# Minibinder replacements against a four helix bundle protein

The target is a four helix bundle protein from Chitinophagaceae.

Target sequence: MESSLVHARMYIFGESKSFVVNCYRITKKLPADERFGLISQIRRAALSVHLNLAEGCARRSPKERARFFEISRSSLVEVDAALGIAEALEYITAAELEPLFRQRKNIFKSLSSLIRATTPTANPG

Starting binder: SEEIEEFIELVREIAAEMRELYEELKKEAAKDPENGELDEELLEEIKRRYKQFLRTAAKELAAAL

Structure prediction before any mutation:
Amino acid sequence: MESSLVHARMYIFGESKSFVVNCYRITKKLPADERFGLISQIRRAALSVHLNLAEGCARRSPKERARFFEISRSSLVEVDAALGIAEALEYITAAELEPLFRQRKNIFKSLSSLIRATTPTANPG
Amino acid sequence: SEEIEEFIELVREIAAEMRELYEELKKEAAKDPENGELDEELLEEIKRRYKQFLRTAAKELAAAL
């Protein structure tokens, strides 16, 4: 049933788009002094999540798909770290971050599942 | 074939999502000119990656034919 796999990929792709927009919006709370620091870092890494997911979906090779999906997942870790620093510097509160961290957690799980599905011979766990 | 049709549909949907992202961020950038130079750079990055995505998809489709 290839259509259900296509819909699963489109779901995560839509979620990653929403995540980028949300990262863009929350970084407006950071001071202008961070424009080339945390603001740039968060926005670039968030964009990388979405763009590498897109690149992977254009590949027919499972190995190439997994490679791009792994880059996407690594970029998500980078966003998480940078948002954590912004929280530690008190630019944004834990309460403000909660919905975004929940979204990040869901995307991370979905990317991990997608990577496993892309390499079925390595799928014992 | 069905595989090719599914790939074309997937490419079409992803291309639409990337264009929507571009328009969303362009709208957000217009509301906050303080980060204008950064936002312009990010919008250009989306355009570069969109073109790269389409080139990659075209190569994959050609290889499947």

Every structure and every verdict on binding here comes from computation, not measurement.

## D39N

What happens when D39, in the binder's second helix, becomes asparagine?

Predicted affinity rises, and this mutant becomes the incumbent, the design on which the next replacements are made. A salt bridge to target R43 gives way to a hydrogen bond from the neutral amide, and binder E28 loses a backbone hydrogen bond to target K28. These contacts do not explain the gain.

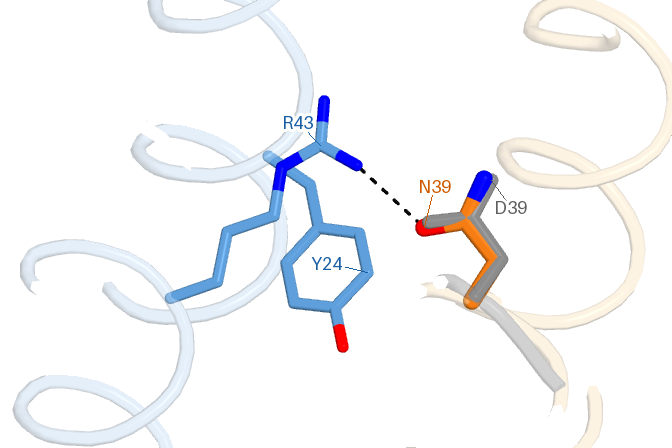
D39N beside target Y24 and R43, with the old side chain gray, the new one orange and target residues blue. In every panel, a dashed line is a polar contact in that particular model; the discussion ignores those that don't recur across predictions.

## L21Y

How does tyrosine fare in place of L21, in the binder's first helix?

The mutant is a far poorer predicted binder. Leucine rests against target K17, V20 and H50. Tyrosine hydrogen-bonds to the K17 backbone but gives up V20, while binder I14 and M18 lose target A54 and binder E20 loses its salt bridge to K17. The larger ring probably shifts the helix.

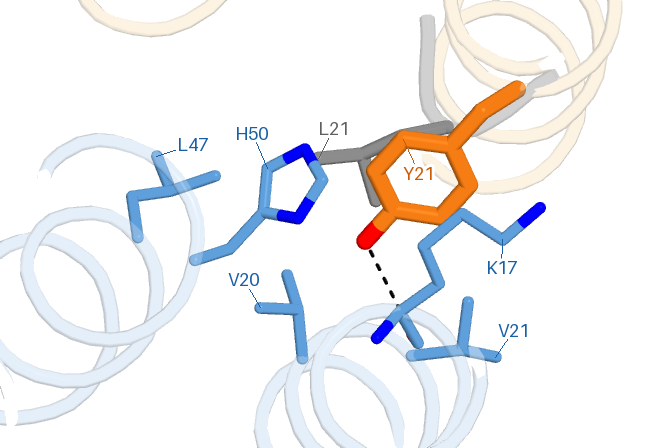
L21Y among target K17, V20, V21, L47 and H50.

## L25E and L38Y

What follows from changing a leucine in each binder helix, with L25E and L38Y?

By the model, this mutant is far less likely to bind. In the incumbent, L25 meets target V20, V21 and Y24, and L38 meets target I39 and S40. The mutant cannot be placed reliably, so its contacts are unknown. Burying a charge against valines may be costly, but the pair does not isolate that effect.

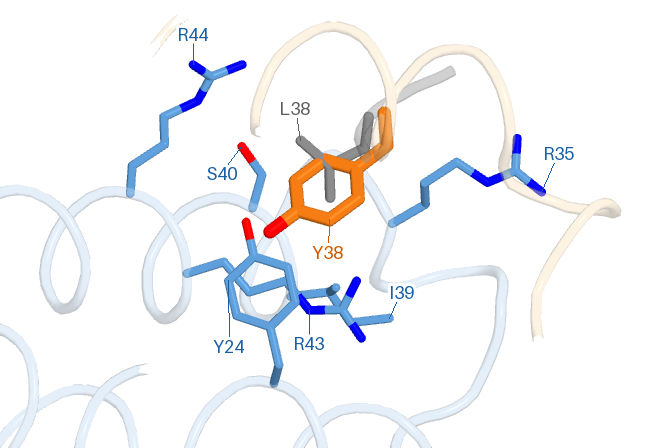
L38Y near target I39, S40 and R43, with the mutant laid onto the earlier design's pose.

## K31E and N39D

Suppose K31E, in the binder's first helix, accompanies N39D, which restores the starting aspartate. What is the result?

Predicted affinity stays about level, and neither replacement is kept. K31 only grazes target K28, whereas E31 forms a salt bridge with it, and D39 recovers its bridge to target R43. A benefit from K31E might offset the loss of asparagine, but K31E is not tested alone.

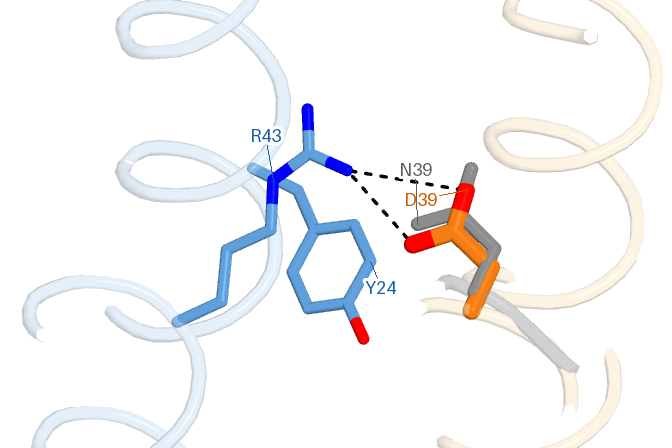
N39D beside target Y24 and R43.

## A64W

Does tryptophan in place of A64, near the end of the binder's second helix, make a difference?

The mutant is about as good a predicted binder, so alanine stays. Both side chains touch target R60, and the much larger ring finds no additional partner.

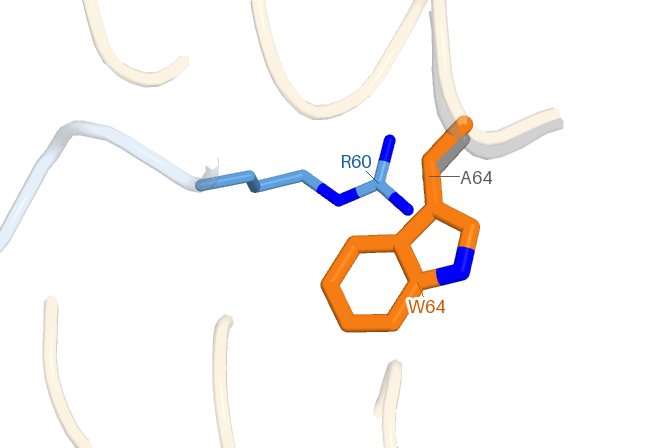
A64W next to target R60.

## L38Y

What does the binder replacement L38Y do by itself?

Predicted affinity falls sharply. Tyrosine hydrogen-bonds to target S40 and reaches R43, but loses leucine's nonpolar contact with target I39. Binder D32 also parts from target K28, and binder E41 from target R44. The site seems to suit leucine's shape better than a long, polar-tipped ring. This replacement alone could account for the earlier drop alongside L25E.

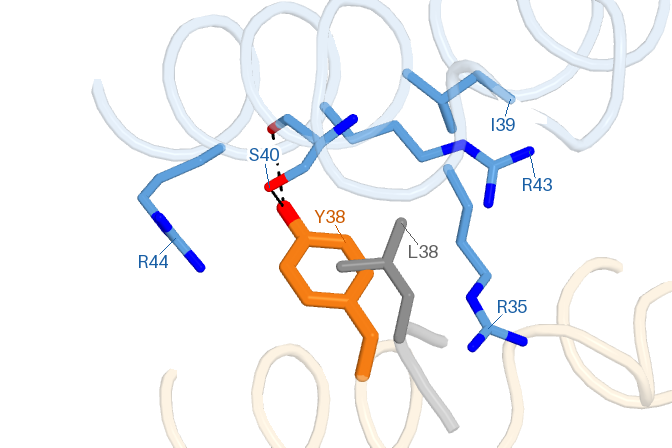
L38Y among target R35, I39, S40, R43 and R44.

## E17Q

What if E17, in the binder's first helix, becomes neutral glutamine?

The model finds binding about equally likely, and the incumbent stands. Glutamate touches target F13 and forms a salt bridge with target K17, while glutamine only brushes these two and target G14 and H50. That bridge therefore appears dispensable.

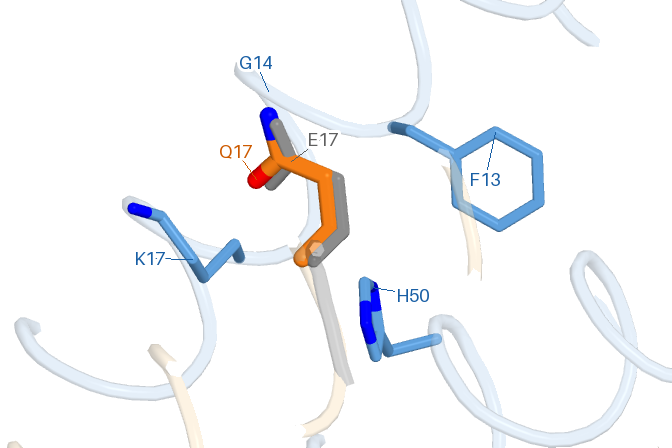
E17Q with target F13, G14, K17 and H50.

## L10E

How does the binder respond to glutamate in place of L10, in its first helix?

It becomes a better predicted binder, and L10E joins D39N in the incumbent. Leucine makes only glancing contact with target R9, M10 and C57. Glutamate lies against target V6 and forms a salt bridge with R9, while binder I14 gains target M10. An underused nonpolar side chain has plausibly been traded for a useful charge pair.

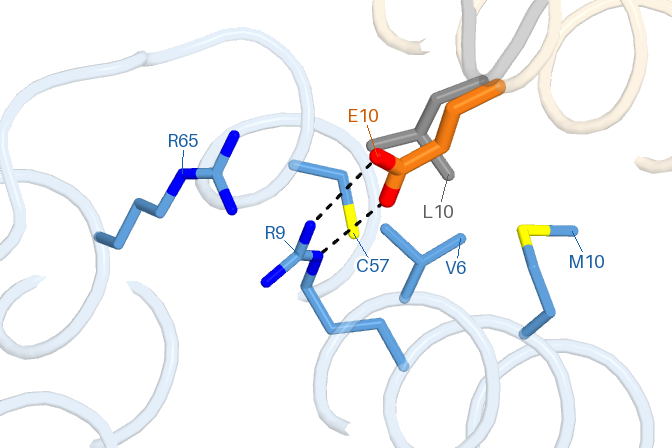
L10E with target V6, R9, M10, C57 and R65.

## K27E

What comes of reversing a charge in the binder's first helix with K27E?

Predicted affinity hardly moves, and lysine remains. Neither side chain makes lasting contact with the target, which probably explains the indifference to charge.

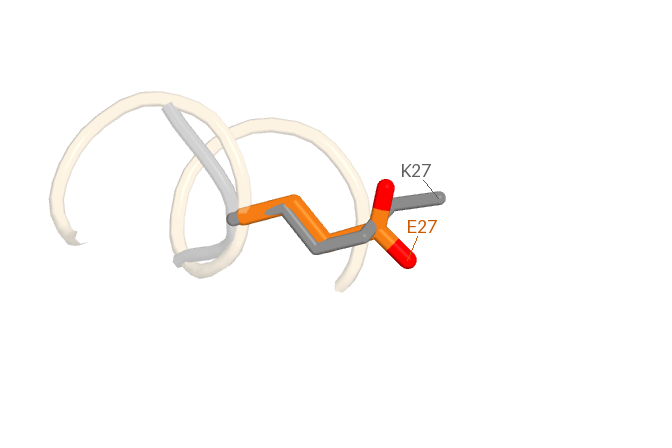
K27E, with no target residue close enough to be drawn.

## T56Y

How does tyrosine compare with T56 in the binder's second helix?

The two give comparable predicted binders, so the incumbent is unchanged. Threonine hydrogen-bonds to target E55 and touches A58 and R59. Tyrosine keeps R59 and bonds instead to the target backbone at A58 and R60. Contacts elsewhere are both gained and lost, and the exchanges may cancel.

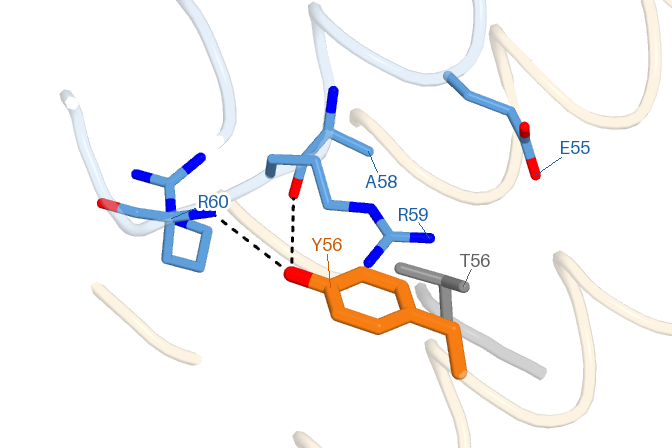
T56Y beside target E55, A58, R59 and R60.

## E17M and R49G

What is the effect of pairing E17M in the binder's first helix with R49G in its second?

This mutant is more likely to bind, by the model, and both replacements enter the incumbent. Methionine keeps contact with target F13 but drops the salt bridge to target K17. Glycine gives up arginine's hydrogen bond to target N52 and most of its contact with L51. Nearby, binder E45 takes over from L42 against target L47.

Methionine may suit the aromatic F13, or removing arginine may help on a positively charged target face. Neither replacement can be credited separately.

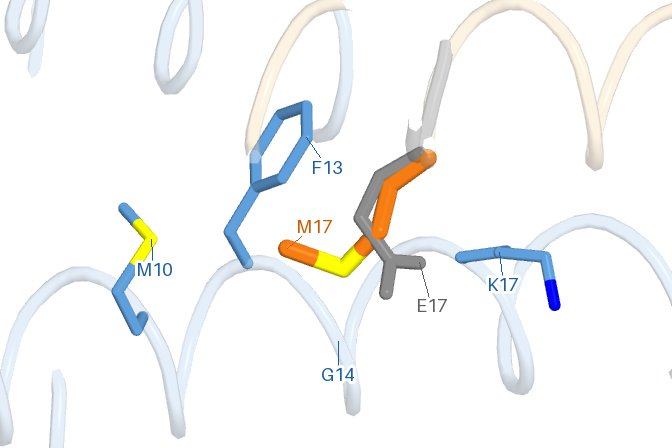
E17M with target M10, F13, G14 and K17.

## I14E

What happens when glutamate replaces I14 in the binder's first helix?

Predicted affinity falls. Isoleucine nestles among target M10, F13, A54 and C57, and glutamate keeps all but A54. This nonpolar patch offers no partner for a carboxylate, so drawing the charge out of water is the likely cost.

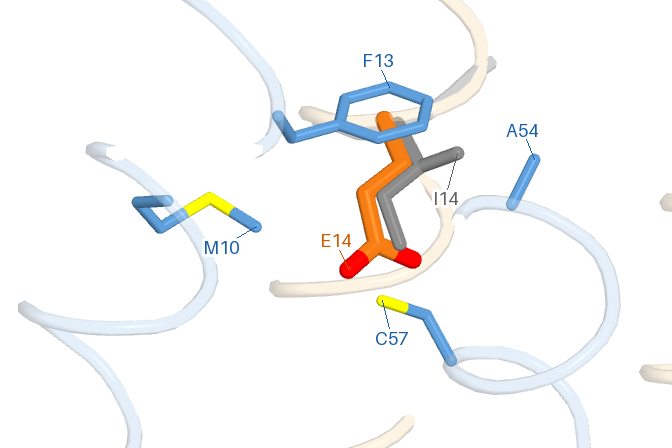
I14E among target M10, F13, A54 and C57.

## E41I

Does it matter if E41, in the binder's second helix, becomes isoleucine?

The modelled likelihood of binding is much the same, and glutamate stays. Its salt bridge with target R44 dwindles to a faint touch, while binder E37 and L38 gain target F36 and R35, respectively. Either the bridge adds little or new contacts compensate.

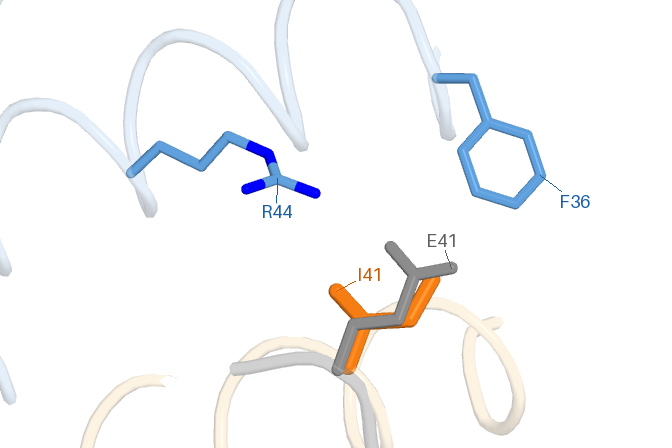
E41I near target F36 and R44.

## L21T

How does threonine fare in place of binder L21?

Predicted affinity holds roughly steady, and leucine is retained. Threonine loses target V20 but still touches K17 and H50, adding a hydrogen bond to the histidine. Since tyrosine also loses V20, its large penalty more likely comes from bulk than from that loss or from its hydroxyl.

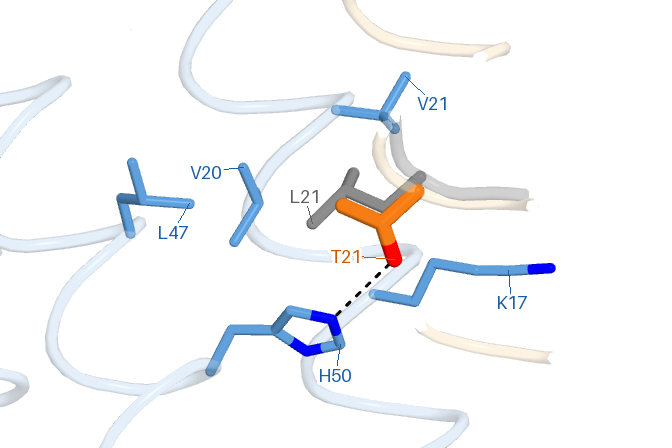
L21T among target K17, V20, V21, L47 and H50.

## E10R

What if the binder's E10 becomes arginine?

The result is a poorer predicted binder. The salt bridge to target R9 and the contacts with target V6 and M10 disappear, leaving two positive charges close together. Taken with L10E, this suggests that the position favors a charge opposite to that of R9.

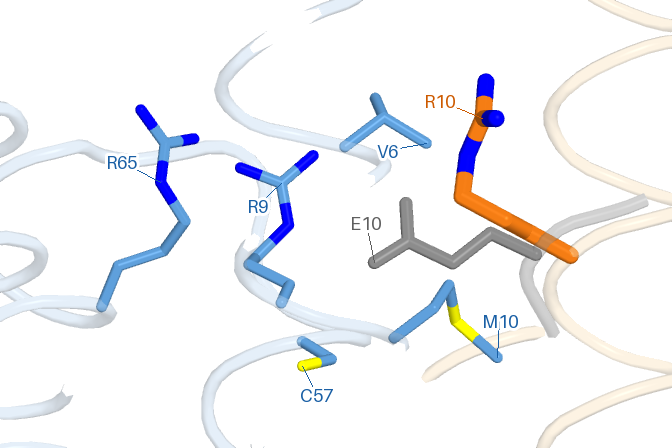
E10R with target V6, R9, M10, C57 and R65.

## G36F

What does phenylalanine do in place of G36, at the start of the binder's second helix?

It leaves predicted affinity essentially unchanged and is not adopted. Neither residue engages the target consistently, so the added nonpolar surface apparently goes unused.

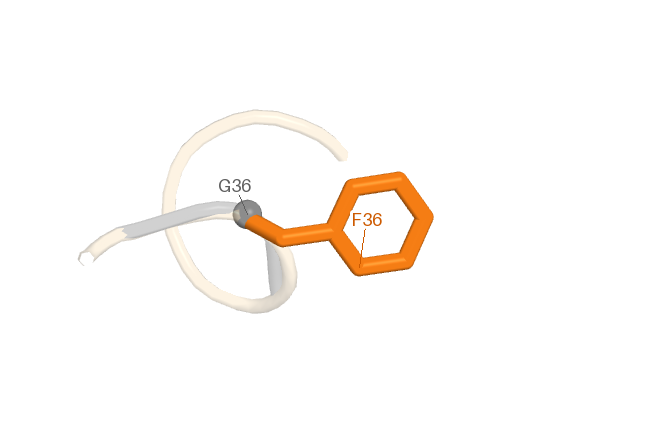
G36F, with no target residue near enough to show.

## N39W

How does tryptophan compare with the binder's N39?

By the model, it makes binding less likely. The ring leans on target Y24, but the hydrogen bond to target R43 is gone. Binder L25, E28 and D32 also lose contacts with target V20, R25 and K28, respectively, suggesting that the bulk displaces the first helix and the loop.

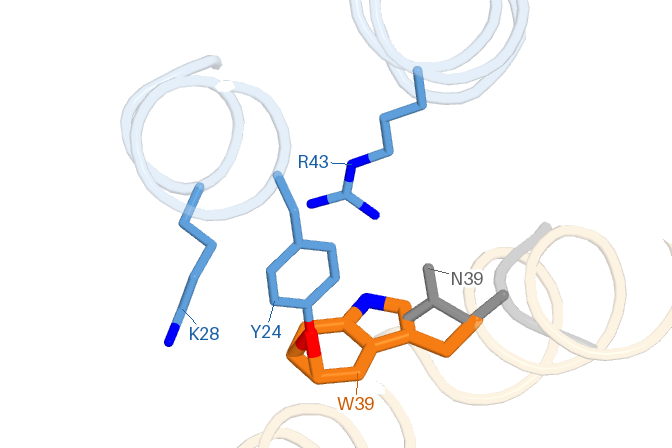
N39W beside target Y24, K28 and R43.

## N39F

And what of phenylalanine at the same binder position?

Predicted affinity falls again, so asparagine stays. Phenylalanine touches target Y24 and R43 but cannot supply the hydrogen bond. Binder L25 loses target V20, and binder D32 loses both target K28 and its salt bridge to R43. Both aromatic replacements seem to crowd a site that suits a small polar residue.

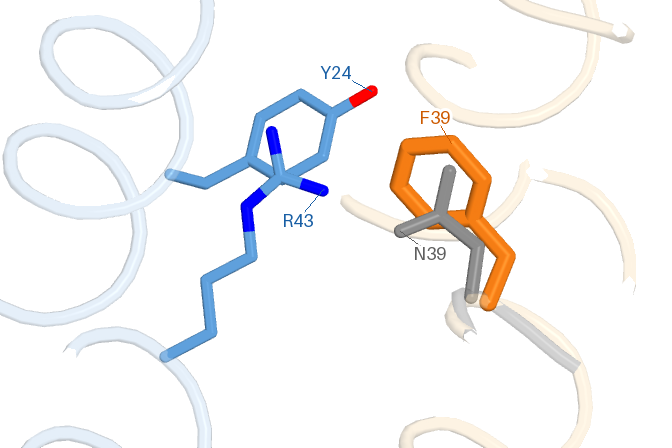
N39F beside target Y24 and R43.

## E28Q

What follows when E28, in the binder's first helix, becomes glutamine?

The mutant is a similar predicted binder, and the incumbent remains. Glutamate forms salt bridges with target R25 and K28, whereas glutamine only hydrogen-bonds to K28. A neutral polar contact appears to be enough here.

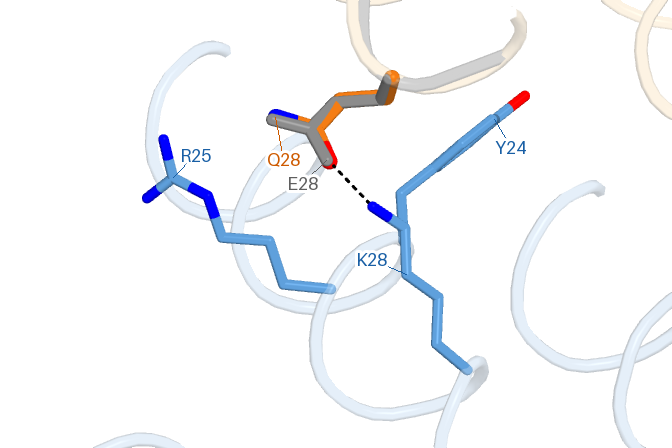
E28Q with target Y24, R25 and K28.

## The final design

The best design carries D39N, L10E, E17M and R49G, and is a far better predicted binder than the starting one.

Final sequence: SEEIEEFIEEVREIAAMMRELYEELKKEAAKDPENGELNEELLEEIKRGYKQFLRTAAKELAAAL

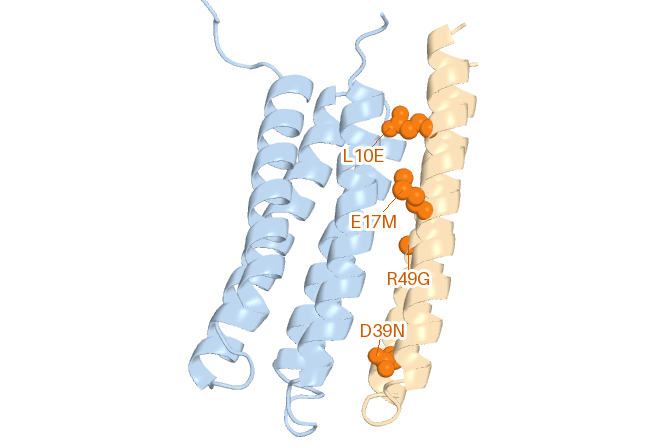
The whole final complex, with the target pale blue, the binder pale orange and the side chains that differ from the start as orange spheres.

## What this target wants from a binder

The predictions favor medium-sized nonpolar side chains at binder position 14, against target M10, F13, A54 and C57, and at 38, against target I39 and S40. Binder position 21, facing target K17 and H50, accepts leucine or threonine. Binder L25 covers target V20, V21 and Y24 but is never changed alone, and binder F7, M18, L42, I46 and F53 add nonpolar contacts whose importance is untested.

Among polar residues, the model prefers glutamate at binder position 10, opposite target R9, and asparagine at 39, opposite target R43. It favors binder M17 and G49 as a pair. Salt bridges are not equally valuable: those from binder positions 17, 28 and 41 can each go with little predicted effect, and the replacements tried at 27, 36, 56 and 64 change little too.

The predictions argue against aromatic rings at binder positions 21, 38 and 39, a negative charge at 14 and a positive charge at 10.